Editing a minibinder against the copper chaperone CopZ

The target was the copper chaperone CopZ from an Armatimonadota bacterium.

Target sequence: MVNRGYLYLYDTLYSFLRRKTMYIRLNAPDIVCNSCANAITNALSKLDGVQRVAVDIATKMVDVHFDEGKVTVQAILQRLDDAGFPATVDS

Starting binder sequence: PSEEERREQIKIILEAMRKILREEGYSEREIERKTKFAAKALERRDPELLEELRRIFLEIRRRARFEEHRRYIDMIIKLLRGLIEAERAR

Computed backbone of the complex, before any changes:
């Protein structure tokens, strides 16, 4: 079986499409460097329900995609605060 | 795969492409343009259209902010290469 993309691909994409995904953008003004961005990514990725994290050092923004049924915005904010990067929701 | 199965597979790819592009911050106009082209390429199975679609996915991959999206894109690119090879062997 050389091309296992068929077995994985459609199951993987179907699962991706069925996930409840919420998006939030957070301002974390204490972000200053790549070390900060890595710490944030690691801290948030450990929360069950956080799906994707992106950090923009220049704008001090954290973009989080998450499953609203598994994790709350409050939990995300608390994890950031615990990691040393208190944040607020950006509209 | 049956024709119904192929149609469902195309739908899954298009919806996944749409979701990835939206989550990567593309405008709705750009999403519609790219997915409309993708639908044409996948439905017609034209090798030249499929090659262009593969290049589109490579560009999306290069710009992608999220590793998960890059992983899905890599799987789709592998599928497209297989489709191109199959069509050229006919």
């Amino acid at each position: 079986m050389v091309n296992r993309g068929y077995l994985y691909l459609y199951d993987t994409l179907y699962s991706f499409l069925r996930r409840k995904t919420m998006y939030i953008r957070l301002n974390a003004p204490d972000i200053v460097c790549n070390s900060c961005a890595n710490a944030i990514t690691n801290a948030l990725s450990k929360l069950d329900g956080v799906q994707r994290v992106a950090v923009d050092i220049a704008t001090k923004m954290v973009d989080v995609h998450f499953d609203e049924g598994k994790v709350t915005v409050q939990a995300i904010l608390q994890r950031l605060d615990d990691a040393g990067f208190p944040a607020t929701v950006d509209s | 795969p049956s024709e119904e199965e192929r149609r469902e597979q195309i739908k899954i790819i298009l919806e996944a492409m749409r979701k990835i592009l939206r989550e990567e911050g593309y405008s709705e106009r750009e999403i519609e343009r790219k997915t409309k082209f993708a639908a044409k390429a996948l439905e017609r199975r034209d090798p030249e259209l499929l090659e262009e679609l593969r290049r589109i996915f490579l560009e999306i991959r290069r710009r992608a902010r999220f590793e998960e999206h890059r992983r899905y894109i890599d799987m789709i690119i592998k599928l497209l290469r297989g489709l191109i090879e199959a069509e050229r062997a006919r």

All structures and outcomes here were computed predictions, not laboratory measurements.

Trial 1 made the binder edits Ala16Gly and Leu79Tyr. Ala16, in helix 1, had rested on target Leu13, and Leu79, in helix 4, on target Tyr6 and Leu9. The variant ranked far worse than the starting design, which remained the incumbent. No reliable binding geometry emerged. Glycine may have loosened the helix, or tyrosine may have been too bulky.

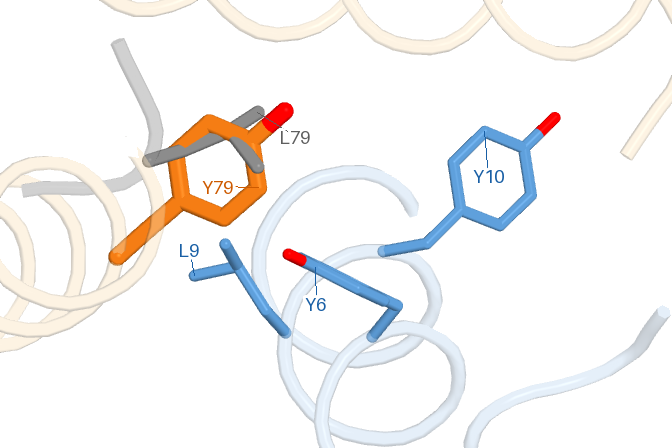
Leu79Tyr near target Tyr6, Leu9 and Tyr10, with the old side chain gray, the new one orange and target residues blue. Here and below, any dashes link polar atoms that lie close in one sampled model; the text follows the consensus of the predictions, so the two can differ.

Trial 2 combined Ile13Leu and Ala16Met in helix 1, where the old residues had met target Tyr10 and Leu13, respectively. It too ranked far worse and could not be placed with confidence. Methionine perhaps crowded a space suited to a small side chain, though either edit could have been responsible.

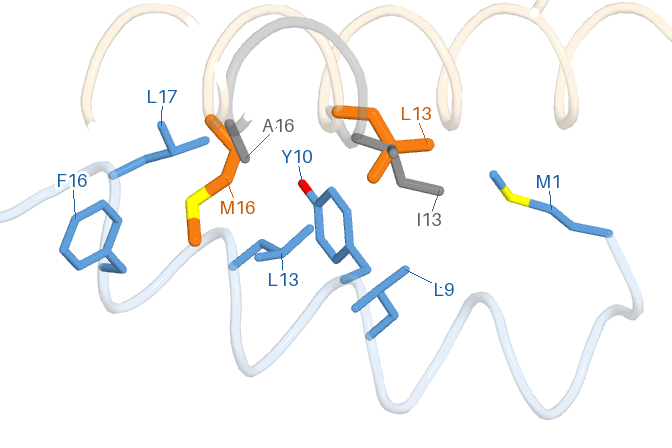
Ala16Met and Ile13Leu near target Tyr10, Leu13, Phe16 and Leu17.

Trial 3 introduced Arg22Asp in helix 1 and Glu68Gly in helix 4. Arg22 had lacked a stable target contact, while Glu68 had formed salt bridges with target Arg19 and Arg52. This design ranked far better and became the incumbent. The binder shifted: Asp22 paired with target Arg52, Gly68 grazed target Asp48, Ile12 gained target Tyr14, and Ala16 moved from target Leu13 to Phe16. Moving the acidic partner of Arg52 to helix 1 plausibly favored the new placement, but neither edit was tested alone.

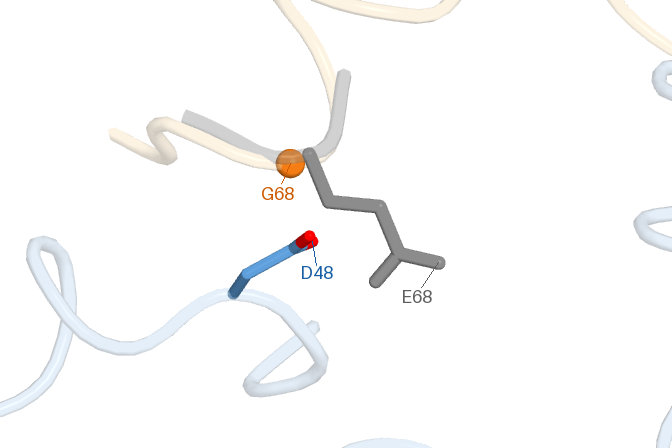
Glu68Gly near target Asp48, with the old binder laid onto the new pose.

Trial 4 tested Glu23Met and Arg65Val. Glu23, in helix 1, had lain against target Gln51, and Arg65, in a loop, had touched target Thr41 and made a backbone hydrogen bond to target Ser45. The pair ranked better and was carried forward. Met23 kept the Gln51 contact, Val65 only brushed Thr41 and Ser45, and binder Lys19 gained a hydrogen bond to the backbone of target Phe16. Removing two charges may have made this surface easier to bury.

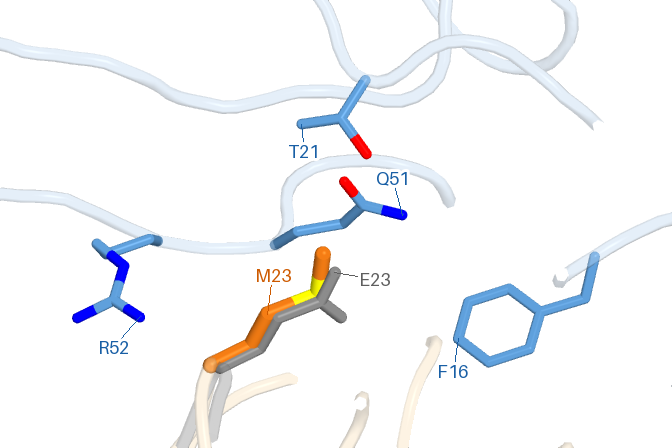
Glu23Met near target Phe16, Gln51 and Arg52.

Trial 5 paired Ala16Ile with Phe66Ile. Ala16 had touched target Phe16, while the loop residue Phe66 had nestled among target Ser45, Val50, Gln51, Arg52 and Val53. The result ranked far worse than the incumbent, with no dependable complex predicted. Losing the broad ring at 66 and crowding position 16 were both possible causes.

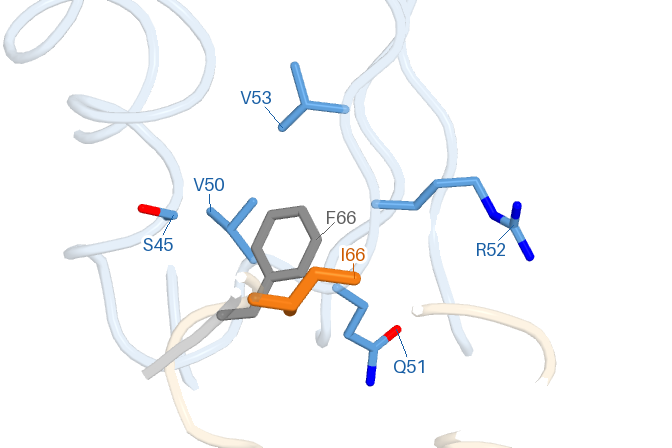
Phe66Ile near target Ser45, Val50 and Arg52, with the variant laid onto the earlier design's pose.

In trial 6, Ile20Ala shortened a helix 1 contact with target Phe16, and Phe66Leu replaced the ring lying against target Ser45 and Val50 through Val53. The ranking was far worse, and the binder's position was again uncertain. Leucine may have been a poor substitute for a flat ring, although the lost bulk at 20 could also have mattered.

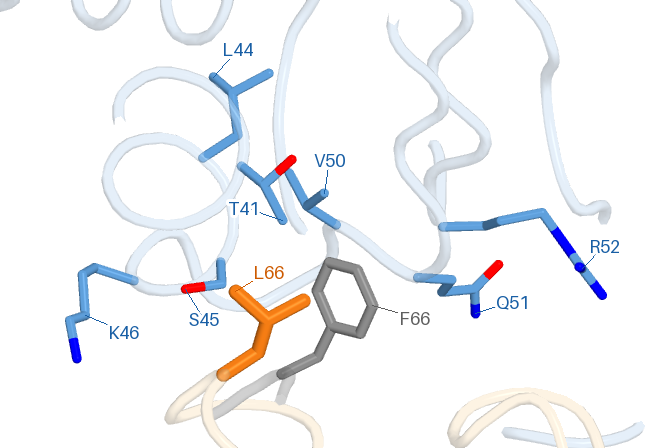
Phe66Leu near target Ser45, Val50 and Gln51, with the variant laid onto the earlier design's pose.

Trial 7 made Glu8Lys and Ala16Val in helix 1. Glu8 had skimmed target Tyr14, and Ala16 had met target Phe16. The variant ranked about level with the incumbent and was not kept. Lys8 found no lasting partner, Val16 reached target Leu13, Phe16 and Leu17, and binder Lys19 lost Leu17. Position 16 apparently had room for valine, though the added contacts brought no net gain in this pairing.

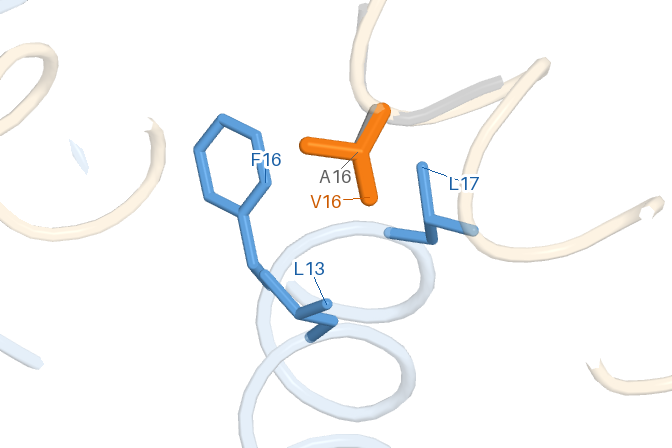
Ala16Val near target Leu13, Phe16 and Leu17.

Trial 8 brought Ile20Val and Glu67Asn. Ile20 had leaned on target Phe16, and Glu67, in helix 4, had shared a backbone-to-backbone hydrogen bond with target Ser45. It ranked worse. Both contacts survived, and binder Met23 gained target Phe16, but binder Arg71 lost its packing against target Asp48. These small changes did not clearly explain the decline.

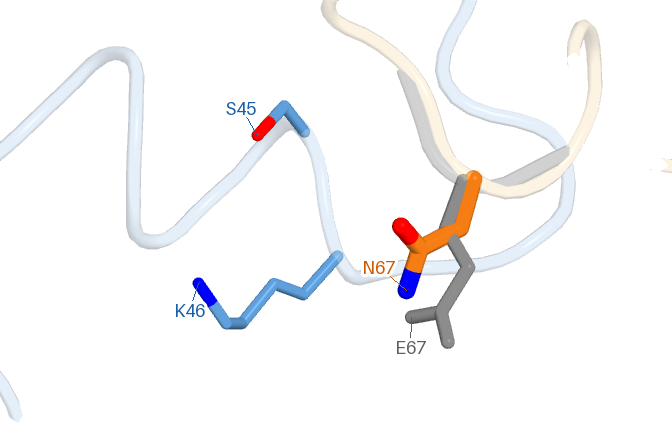
Glu67Asn near target Ser45 and Lys46.

Trial 9 changed helix 4 with Tyr72Val and Met75Ser. Tyr72 had covered target Leu13 and Phe16 and hydrogen bonded to target Arg19, while Met75 had contacted target Leu9 and Thr12. The design ranked worse. Val72 retained only Phe16, and Ser75 made just glancing contacts. The smaller side chains probably left the target helix less well covered.

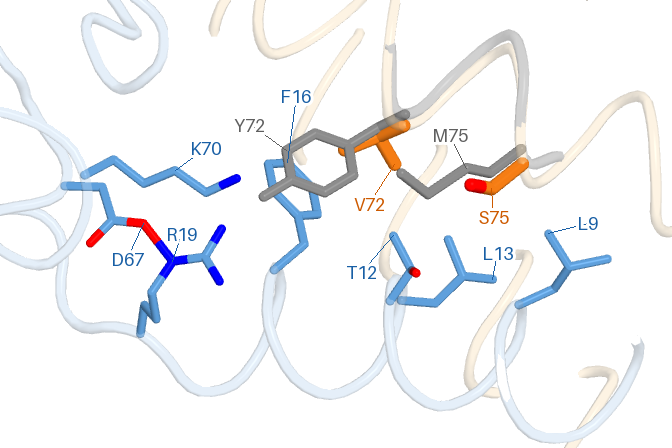
Tyr72Val and Met75Ser near target Leu9, Thr12, Leu13, Phe16 and Arg19.

Trial 10 joined Tyr72Leu with Gly82Ser, further along helix 4. Tyr72 had engaged target Leu13, Phe16 and Arg19, and Gly82 had scarcely reached target Tyr6. This combination ranked far worse. Leu72 kept both hydrophobic contacts without the Arg19 hydrogen bond, Ser82 packed against and hydrogen bonded to Tyr6, and binder Lys78 lost target Leu9. The new contacts seemingly could not make up for the losses.

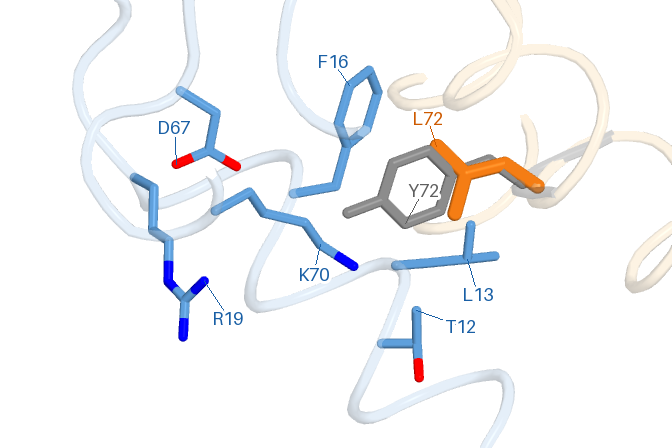
Tyr72Leu near target Leu13, Phe16 and Arg19.

The edits in trial 11 were Glu8Ile and Leu79Asn. Glu8 had lightly touched target Tyr14, whereas Leu79 had sat among target Tyr6, Leu9 and Tyr10. They ranked worse than the incumbent. Ile8 had no consistent contact, and Asn79 kept only Leu9. A polar amide was likely a poor match for this greasy patch.

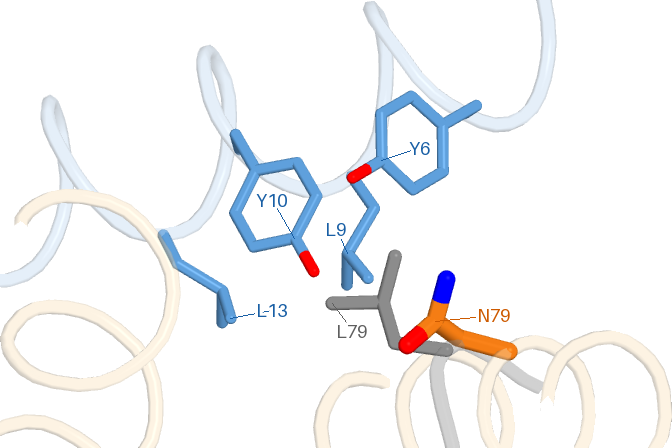
Leu79Asn near target Tyr6, Leu9 and Tyr10.

Trial 12 tried Glu15Arg and Tyr72Phe. Glu15, in helix 1, had rested on target Leu17, and Tyr72 had met target Leu13, Phe16 and Arg19. A far worse ranking followed. Both new residues preserved the packing, but phenylalanine could not hydrogen bond to Arg19. That suggested a role for the tyrosine hydroxyl, although the charge reversal at 15 may have contributed.

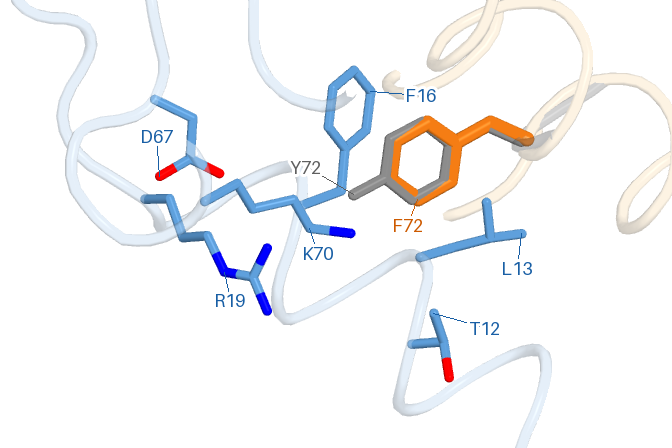
Tyr72Phe near target Leu13, Phe16 and Arg19.

Trial 13 combined Gly68Thr, at a faint contact with target Asp48, and Tyr72Ile, at the contact with target Leu13, Phe16 and Arg19. The variant ranked worse. Thr68 hydrogen bonded to target Asp48 and the backbone of target Gly49, but Ile72 held only Phe16. Binder Ile76 and Leu79 also lost target Leu13 and Tyr10, respectively, so poorer packing along helix 4 probably outweighed the new bonds.

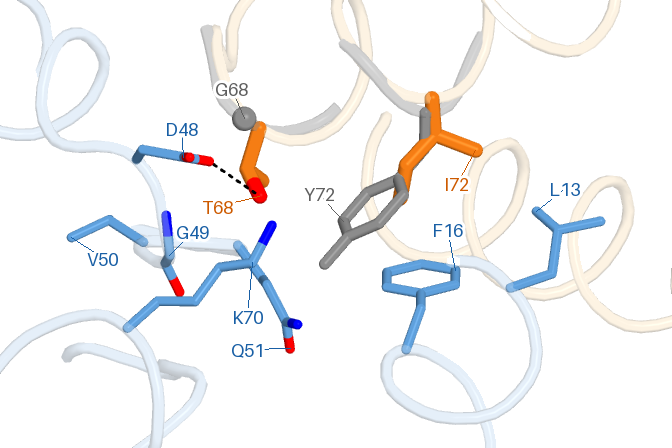
Tyr72Ile and Gly68Thr near target Leu13, Phe16, Asp48 and Gly49.

Trial 14 introduced His69Asn and Leu79Phe in helix 4. His69 had lain against target Gln51, and Leu79 against target Tyr6, Leu9 and Tyr10. It ranked far worse. Asn69 left Gln51 and only grazed target Phe16, while binder Phe79, Gln9 and Ile13 all lacked their Tyr10 contacts. A ring at 79 may have disturbed the shared packing of the two helices, consistent with trial 1, though both trials included a second edit.

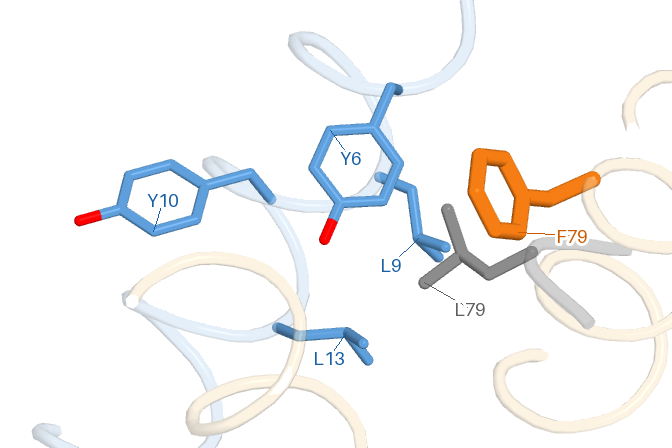
Leu79Phe near target Tyr6, Leu9 and Tyr10.

Trial 15 made Gln9Met in helix 1 and Met75Trp in helix 4. Gln9 had touched target Tyr10, and Met75 had touched target Leu9 and Thr12. The pair ranked far worse. Met9 spread across target Tyr6, Leu9 and Tyr10, and Trp75 traded Thr12 for target Tyr8. Meanwhile binder Ile12, Ile13 and Ile76 lost target Tyr14, Tyr10 and Leu13, respectively, as though the new side chains had displaced their neighbors.

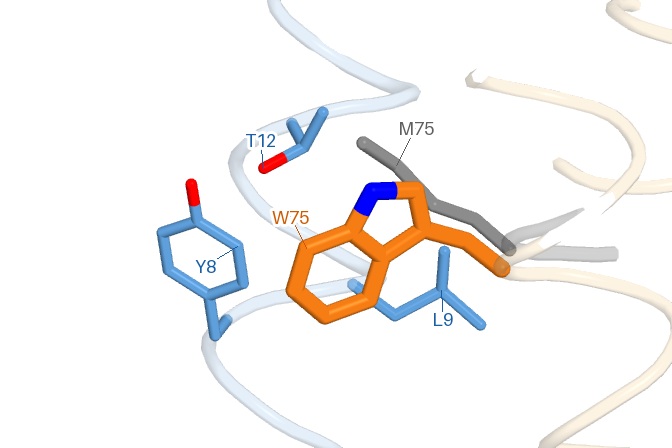
Met75Trp near target Tyr8, Leu9 and Thr12.

Trial 16 replaced two helix 4 glutamates through Glu67Ser and Glu85Ser. Glu67 had made its backbone bond with target Ser45, and Glu85 had brushed target Tyr6. The design ranked worse. Ser67 kept that bond and added others to the backbone of target Ser45 and Lys46, Ser85 had no regular partner, and binder Arg71 stopped packing against target Asp48. The same loss in trial 8 hinted that Glu67 helped position Arg71.

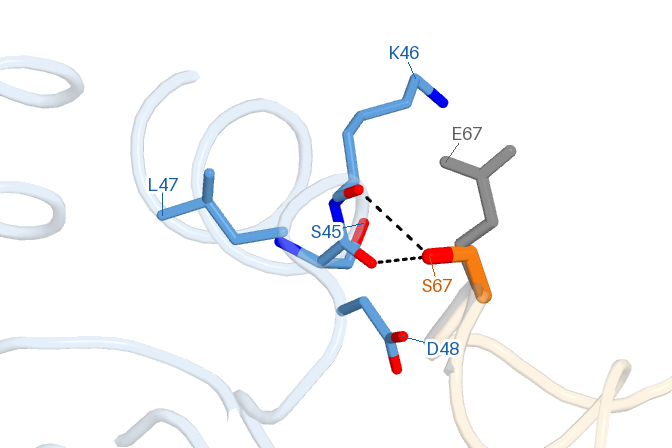
Glu67Ser near target Ser45, Lys46 and Asp48.

Trial 17 tested Lys19Glu in helix 1 and Leu83Glu in helix 4. Lys19 had lain on target Phe16 and Leu17 and hydrogen bonded to the Phe16 backbone, while Leu83 had hardly met target Tyr10. This variant ranked better and took over as the incumbent. Binder Glu19 kept its Phe16 packing and formed a salt bridge with target Arg19, and binder Met23 gained both of those residues. Glu83 stayed marginal. The new charge pair was the likeliest explanation, although the edits were not separated.

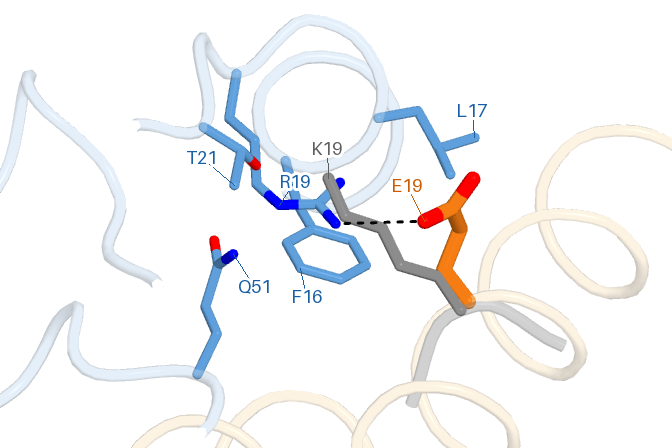
Lys19Glu near target Phe16, Leu17 and Arg19.

Trial 18 paired Phe66Tyr with Gly82Phe. Phe66 had contacted target Ser45 and Val50 through Val53, and Gly82 had skimmed target Tyr6. The outcome was a worse ranking. Tyr66 exchanged packing against Val53 for a hydrogen bond to its backbone, and Phe82 settled against Tyr6. Burying a hydroxyl or adding bulk at 82 may have carried a cost, but the contacts gave no clear answer.

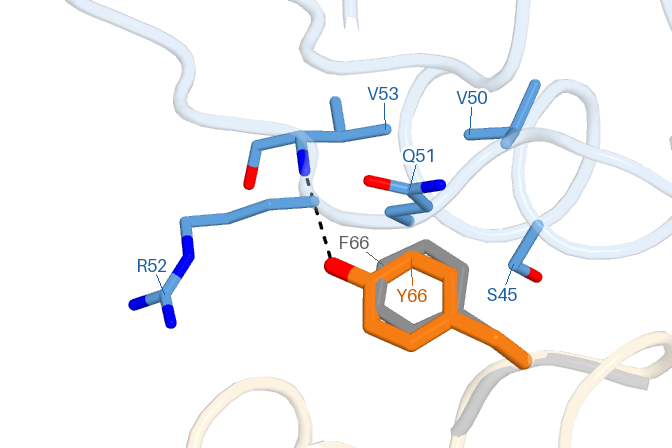
Phe66Tyr near target Ser45, Val50, Gln51, Arg52 and Val53.

The best design overall came from trial 17 and ranked far better than the start, with a confidently predicted interface. It carried Lys19Glu, Arg22Asp, Glu23Met, Arg65Val, Glu68Gly and Leu83Glu.

Final binder sequence: PSEEERREQIKIILEAMREILDMEGYSEREIERKTKFAAKALERRDPELLEELRRIFLEIRRRAVFEGHRRYIDMIIKLLRGEIEAERAR

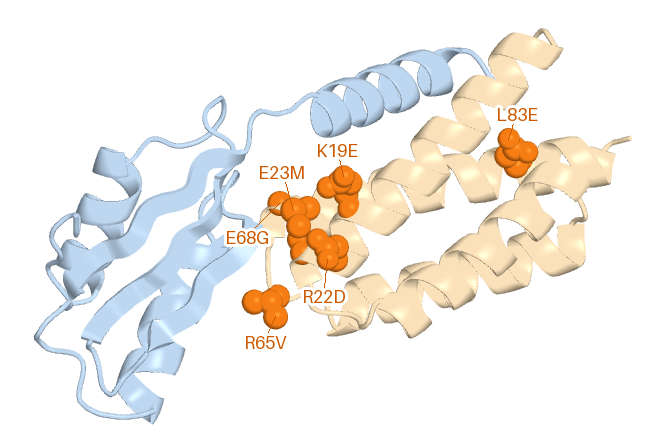
The whole final complex, with the target pale blue, the binder pale orange and side chains that differ from the start as orange spheres.

The predictions favored a binder that covered the target helix from Tyr6 to Leu17 with closely fitted, mostly hydrophobic side chains. Binder Ile12, Ile13, Ile20, Met75, Ile76 and Leu79 supplied much of that surface, along with a small residue at 16, either alanine or valine. At the neighboring target patch around Ser45 and Val50 through Val53, they favored phenylalanine at binder position 66, with Glu67 providing a backbone hydrogen bond. Tyrosine was preferred at 72, over target Leu13 and Phe16. Every design that replaced it ranked worse or far worse, although its hydrogen bond to target Arg19 was not among the final contacts.

Around that core, the predictions favored acidic residues at binder positions 19 and 22, facing target Arg19 and Arg52, together with Met23, Gly68 and an arginine at 71 opposite target Asp48. They disfavored designs with shortened side chains at 20, serine or tryptophan at 75, aromatic or polar residues at 79, or glycine, isoleucine or methionine at 16. Added hydrogen bonds did not rescue designs that gave up existing packing. Because every trial changed two residues, each single-position preference remained an inference.